Mutating a minibinder against D-alanine--poly(phosphoribitol) ligase subunit 2

The target was D-alanine--poly(phosphoribitol) ligase subunit 2 from Actinomycetes, or possibly one domain of it, and the binder was a helical miniprotein of 64 residues.

Target sequence: MTDQHERTIEEITRFLTDALRRPIGPDDDYFALGLVDSLFALELVTYVEERFSLTVEVEDLDLDSFRTAHRLTAFVLGKTGSDEPTRIHADDH

Starting binder sequence: PSREEAVALLVRLAARYAERHGIDDAEEALRVFLREVGFPPADIDRLMPEVIEAYYREYGPPPQ

Structure prediction before any mutation:
């Protein structure tokens, strides 16, 4: 659990640091810092859909979810983690 | 990710938003959706010609 979180936030932070050409800490709000325009948020969505094999729903698009690496990581783990629990209630046979 | 990929994603999500909310007009759907995501009005106005064309490319042009 914790190892997956650390690997995911490291990967996202590395992507952001490379894309923005400066160090990005996990809680840096790159929208408030003026580092990106609004369209970059959608590039982030495209990136996470491809990299982590997930689908972003309309209800998932919340500016707060994409404004820091920490929140984007939490979003990604929430989406990928919710795919696992089916085996728990398939045991009634 | 290119600008075109980002615009295509935006259009797909806006169309889904429009379906869920019963919005028939493409420009209204795009504008309301972009406001919901958090785009400033000036950015929405700047992007509208491009995103409306991409909408037609994905879902077909309006009748001539």
């Amino acid at each position: 659990m914790t190892d997956q979180h650390e690997r995911t936030i490291e990967e996202i932070t590395r992507f952001l640091t490379d894309a923005l050409r400066r160090p990005i800490g996990p809680d840096d709000d790159y929208f408030a810092l003026g580092l990106v325009d609004s369209l970059f948020a959608l590039e982030l969505v495209t990136y996470v859909e491809e990299r982590f094999s997930l689908t972003v729903e309309v209800e998932d698009l919340d500016l707060d979810s994409f404004r820091t690496a920490h929140r984007l990581t939490a979003f990604v783990l929430g989406k990928t983690g919710s795919d696992e629990p089916t085996r728990i209630h398939a045991d009634d046979h | 990710p290119s600008r075109e990929e980002a615009v295509a994603l935006l259009v797909r999500l806006a169309a889904r938003y429009a379906e869920r909310h019963g919005i028939d007009d493409a420009e209204e759907a795009l504008r309301v959706f972009l406001r919901e995501v958090g785009f400033p009005p000036a950015d929405i106005d700047r992007l509208m010609p491009e995103v409306i064309e991409a909408y037609y490319r994905e879902y077909g042009p309006p009748p001539q």

The site on the target combined hydrophobic residues (Leu39, Leu42, Val45, Val58, Leu61 and Leu63) with acidic ones, including Asp37, Glu43, Glu49, Glu57 and Glu59. The starting binder met it with three helices and a connecting loop.

All structures and changes in binding described here were computed, and none was measured. Each variant was made from and compared with the parent sequence, meaning the best design up to that point, and mutations always refer to the binder.

1. V37N was predicted to be advantageous. Val37, in helix 2, had rested against target Leu61. Asparagine kept that contact, and a hydrogen bond appeared between its backbone and that of target Leu63. Since this bond used only main-chain atoms, any help from the side chain may have been indirect. The mutation was carried forward.

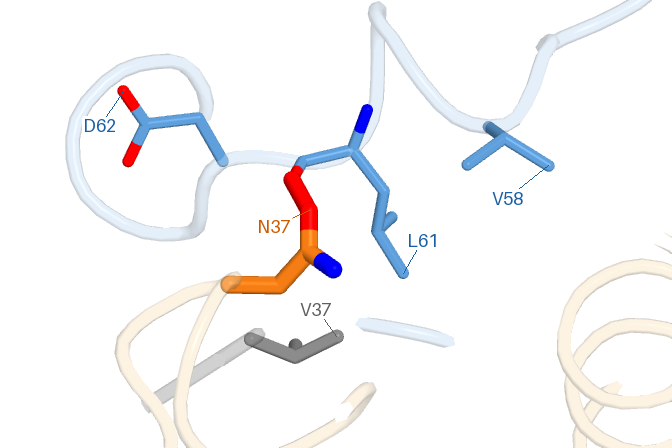
V37N near target Val58, Leu61 and Asp62, with the old side chain in gray, the new one in orange and target residues in blue. Dashes in these pictures mark polar contacts in a single prediction; only those that persist from model to model count as bonds in the text.

2. L47N was predicted to be tolerated, with no clear gain. In helix 3, asparagine preserved leucine's contact with target Leu39 and added a hydrogen bond to target Asp37. Binder Leu13, however, lost target Val56 and Leu61, and binder Asp43 lay near the like-charged Asp37, perhaps offsetting the bond. The parent sequence stayed as it was.

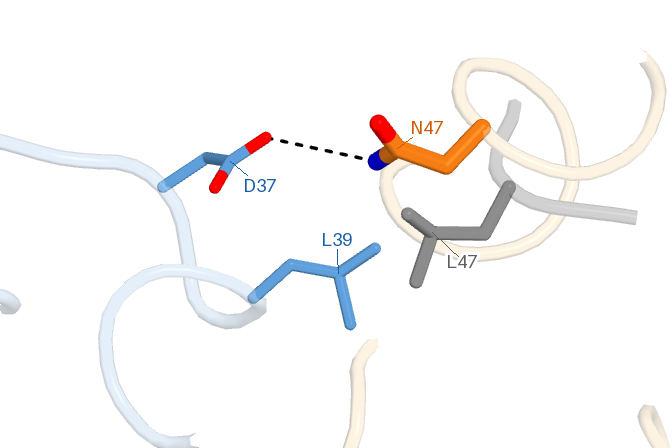
L47N beside target Asp37 and Leu39.

3. R12E underperformed in silico. Arg12, in helix 1, had formed a salt bridge with target Glu49, whereas glutamate found no stable partner. Reversing a charge that complemented this acidic surface was the likely cost, and the arginine was retained.

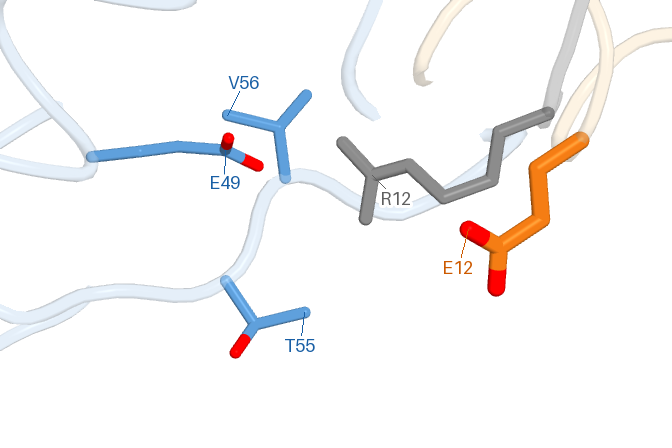
R12E with target Glu49, Thr55 and Val56.

4. R20Q/F33Y outperformed the parent sequence in silico. Glutamine gave up the salt bridge from Arg20 to target Glu59 and only grazed target Val58. Tyr33, in helix 2, kept phenylalanine's packing on target Val58 and Leu61 while adding a hydrogen bond to the Val58 backbone. That bond was a plausible source of the gain, although this variant could not separate the mutations. Both were kept.

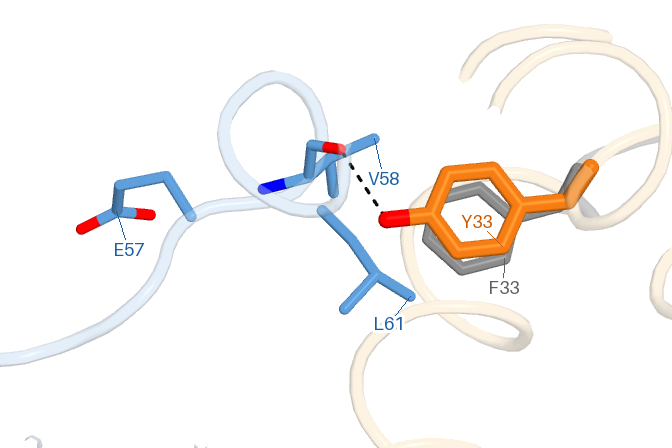
F33Y against target Glu57, Val58 and Leu61.

5. Q20E/L47I came out about level in silico and was not adopted. Glu20 remained as marginal to target Val58 as glutamine had been, and Ile47 lost leucine's contact with target Leu39. That packing apparently counted for little, unless the two mutations offset each other.

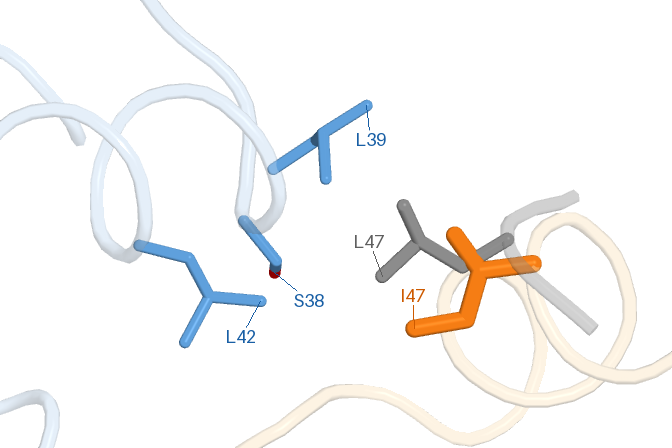
L47I near target Ser38, Leu39 and Leu42.

6. R3V/G38L was predicted to be severely damaging. Arg3 had lain against target Leu39, and the loop residue Gly38 had just brushed target Leu63. The variant could not be placed reliably on the target, so it had no contacts to interpret. The loop may have needed glycine's backbone freedom, but either mutation could have been responsible.

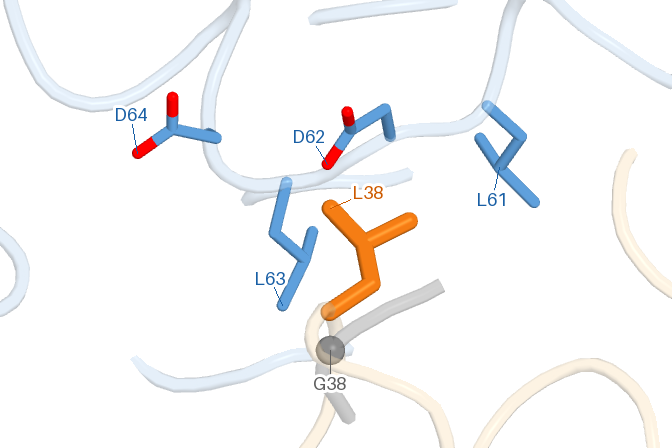
G38L, with the variant laid onto the earlier design's pose, near target Leu61, Asp62, Leu63 and Asp64.

7. R3M was predicted to be tolerated but brought no advantage, so Arg3 stayed. Methionine touched target Leu39 as arginine had, suggesting that a long aliphatic side chain sufficed here without a positive charge.

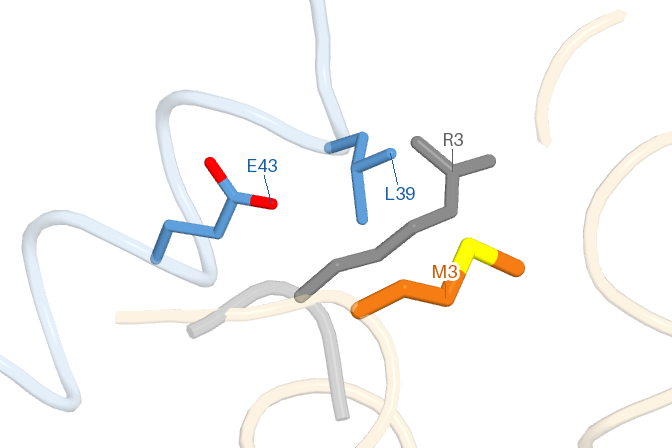
R3M alongside target Leu39 and Glu43.

8. With Y33W, the binder underperformed in silico. Tryptophan still covered target Val58 and Leu61, but the hydrogen bond to the Val58 backbone disappeared, as did the contact between binder Phe39 and Leu61. A larger ring seemed to be no substitute for a well-placed hydroxyl.

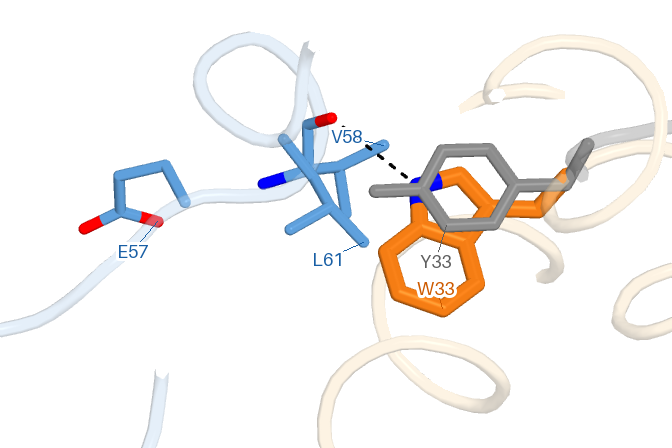
Y33W with target Glu57, Val58 and Leu61.

9. L47N, now made in a parent sequence carrying R20Q/F33Y, was predicted to be advantageous and was carried forward. Asparagine again added a hydrogen bond to target Asp37 while keeping leucine's contact with target Leu39. This time binder Phe39 traded target Leu42 for Leu39 and Ala41. The local chemistry matched variant 2, so the different outcome may have reflected the surrounding interface.

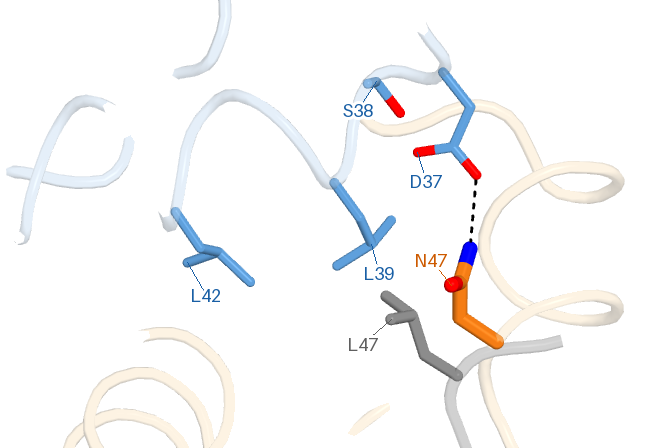
L47N among target Asp37, Ser38, Leu39 and Leu42.

10. E5R was predicted to be damaging. Glu5 had sat near the like-charged target Glu50, whereas arginine reached target Thr46, a salt bridge with Glu49 and a hydrogen bond to the Val56 backbone. The binder shifted, however, and its Tyr33 lost the hydrogen bond to target Val58, while its Pro1 and Arg16 lost packing. The new contacts probably did not repay that disturbance.

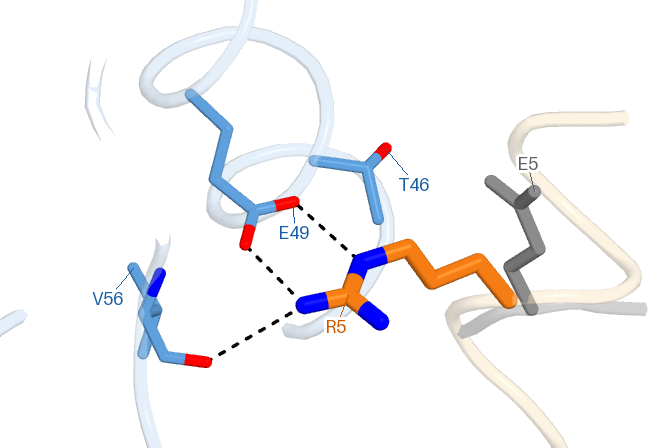
E5R, with the old binder laid onto the new pose, near target Thr46, Glu49 and Val56.

11. P1I/R46P underperformed by a wide margin in silico. Pro1 had packed against target Thr46 and Tyr47, and binder Arg46 had formed a salt bridge with target Asp37. No dependable binding arrangement emerged for the variant. Proline removed that charge and could have distorted helix 3, though its effect was not separable from that of P1I.

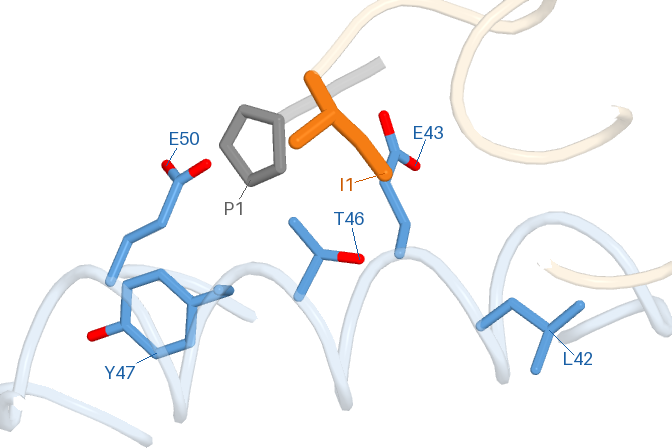
P1I near target Glu43, Thr46, Tyr47 and Glu50.

12. A6V/Y33W was predicted to be strongly damaging. Valine touched target Leu42 and Glu43 as alanine had, tryptophan again forfeited the bond to target Val58, and binder Asn37 lost its backbone bond to target Leu63. The penalty exceeded that of Y33W alone, hinting at crowding by Val6, although the parent sequences differed.

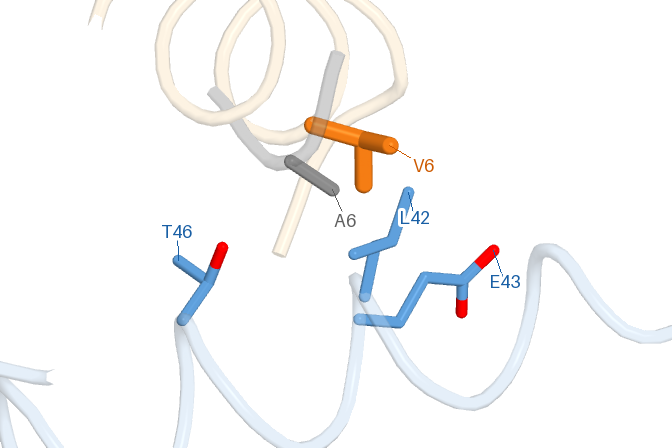
A6V facing target Leu42, Glu43 and Thr46.

13. N47I underperformed the parent sequence in silico. Isoleucine made no lasting contact, surrendering both the hydrogen bond to target Asp37 and the packing on target Leu39. A branched, nonpolar side chain seemed a poorer match than an amide for this partly polar patch.

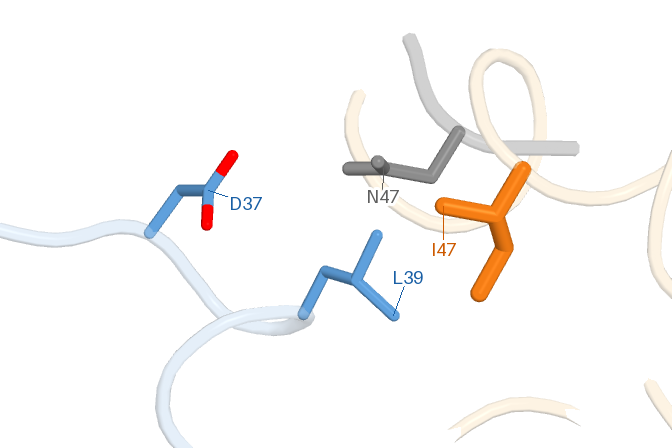
N47I beside target Asp37 and Leu39.

14. The pair E5A/L10F was predicted to be damaging. Ala5 removed the like-charge pairing with target Glu50 and touched target Thr46, while Phe10 met target Leu42 just as leucine had. Binder Asn37 lost touch with target Asp62, but the contacts offered no clear explanation.

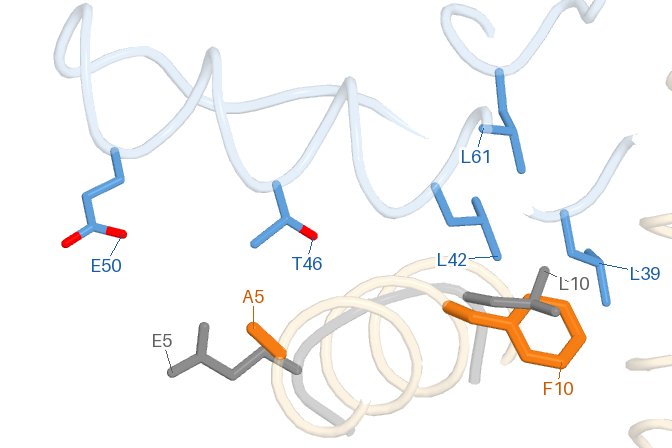
L10F and E5A with target Leu39, Leu42, Thr46, Glu50 and Leu61.

15. P40L/N47F underperformed in silico. Pro40 had skimmed target Ser38 and Leu63, and leucine held neither. Phe47 lost asparagine's hydrogen bond to target Asp37 and made only glancing contact with Ser38 and Leu39. This resembled N47I, although removing a loop proline might also have contributed.

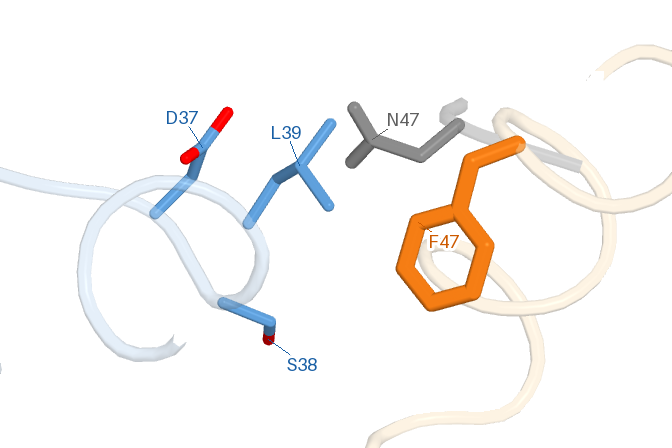
N47F near target Asp37, Ser38 and Leu39.

16. The reversion Y33F was predicted to be highly damaging. The ring still lay on target Val58 and Leu61 but could no longer donate a hydrogen bond to the Val58 backbone. Because only the hydroxyl had been removed, this argued directly for its importance and suggested that tyrosine had driven the gain in variant 4.

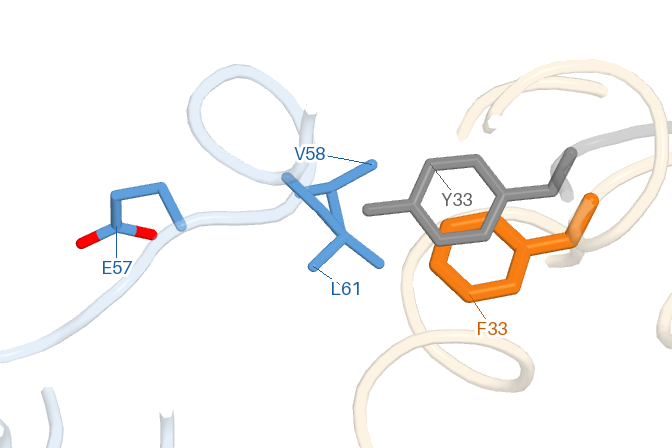
Y33F against target Glu57, Val58 and Leu61.

17. A6G/L9A outperformed the parent sequence in silico, and both mutations were kept. Ala6 had packed against target Leu42 and Glu43, and Leu9 against target Val45 and Glu49; their replacements made only light contact. Elsewhere, the backbone of binder Glu5 gained a hydrogen bond to target Thr46, Pro1 reached target Glu43, and Phe39 regained target Leu42. Smaller side chains may have let helix 1 settle closer, though neither mutation was tested alone.

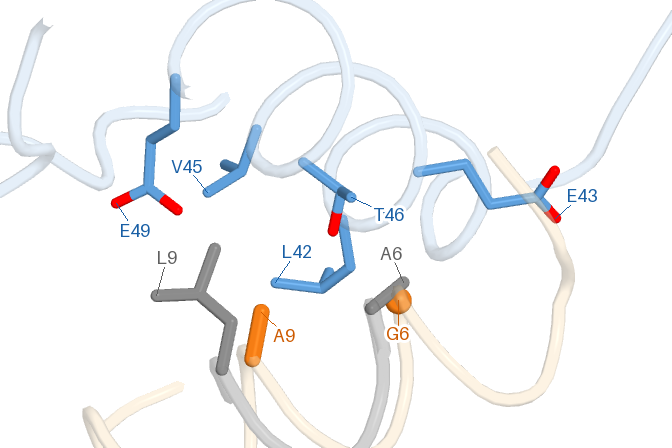
L9A and A6G opposite target Leu42, Glu43, Val45, Thr46 and Glu49.

18. G6I was predicted to be very damaging. Isoleucine packed against target Leu42 and Glu43, which glycine had scarcely reached, but binder Glu5 lost its backbone bond to target Thr46, and Pro1 lost target Phe15 and Tyr47. The bulk probably propped the start of helix 1 away from the surface.

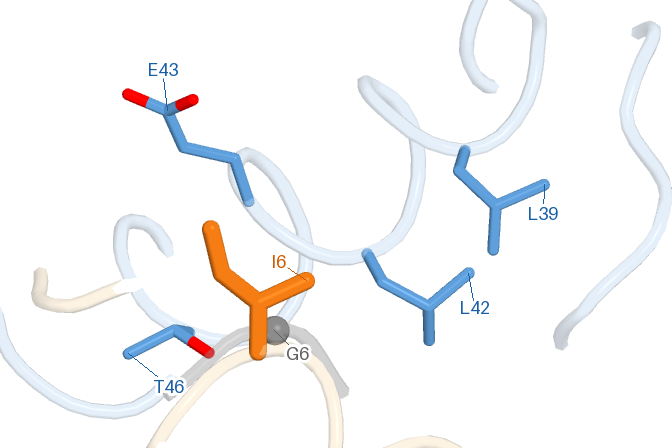
G6I facing target Leu39, Leu42, Glu43 and Thr46.

19. L13Y/N37V underperformed heavily in silico. Leu13 had touched target Glu57 and Val58, whereas tyrosine spread across the hydrophobic patch and hydrogen-bonded to target Glu49 and the Val56 backbone. Val37 kept asparagine's packing on target Leu61 and backbone bond to Leu63. Meanwhile binder Glu5 lost its bond to target Thr46, and Phe39 lost target Ala41 and Leu61. Tyrosine may have disturbed the wider fit, but the reversion at position 37 could have shared the blame.

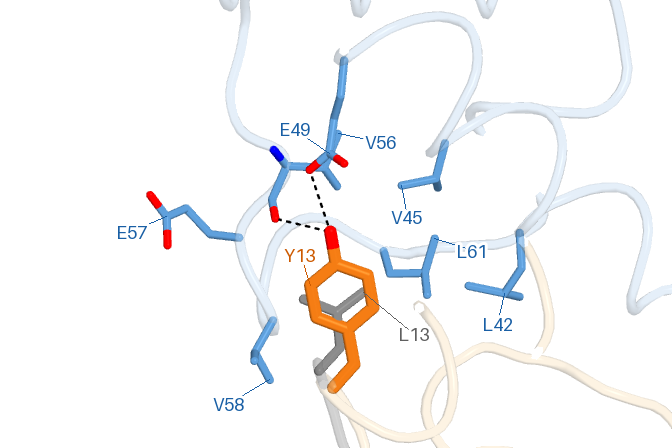
L13Y among target Leu42, Val45, Glu49, Val56, Val58 and Leu61.

The best design overall was variant 17, which carried A6G/L9A/R20Q/F33Y/V37N/L47N and far outperformed the starting binder in silico, with a confidently predicted interface.

Final binder sequence: PSREEGVAALVRLAARYAEQHGIDDAEEALRVYLRENGFPPADIDRNMPEVIEAYYREYGPPPQ

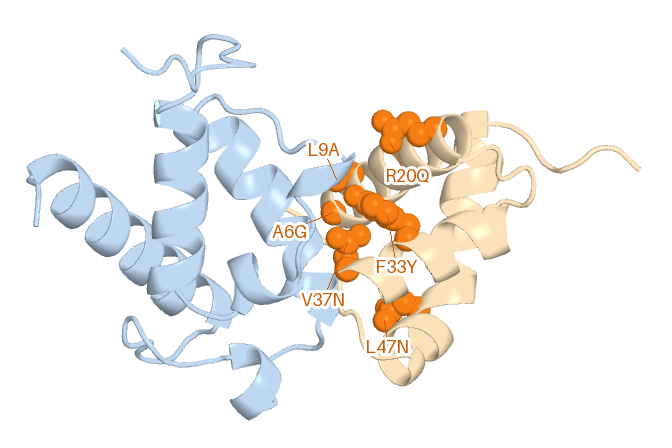
The whole final complex, with the target in pale blue, the binder in pale orange and the side chains that differ from the start as orange spheres.

Taken together, the predictions favored a binder that covered the hydrophobic patch and made well-placed hydrogen bonds around it. The clearest preference was for tyrosine at binder position 33, with its ring on target Val58 and Leu61 and its hydroxyl on the Val58 backbone. Asparagine was favored at position 37, beside target Leu61 and Leu63, and, depending on the background, at position 47, where it bonded to target Asp37. Arg12 supplied a useful positive charge opposite target Glu49. Binder Pro1, Leu10, Leu13, Tyr17 and Phe39 provided further packing, and Arg16, Asp43 and Arg46 polar contacts, although none of these was mutated alone.

Along helix 1, the predictions favored small residues at positions 6 and 9 together. They disfavored a bulky branched residue at position 6, an acid at 12, phenylalanine or tryptophan at 33, and hydrophobic replacements for Asn47. They also argued against judging a side chain by its own contacts, since variants with Arg5, Ile6 or Tyr13 gained locally, lost interactions elsewhere and were predicted to bind less well.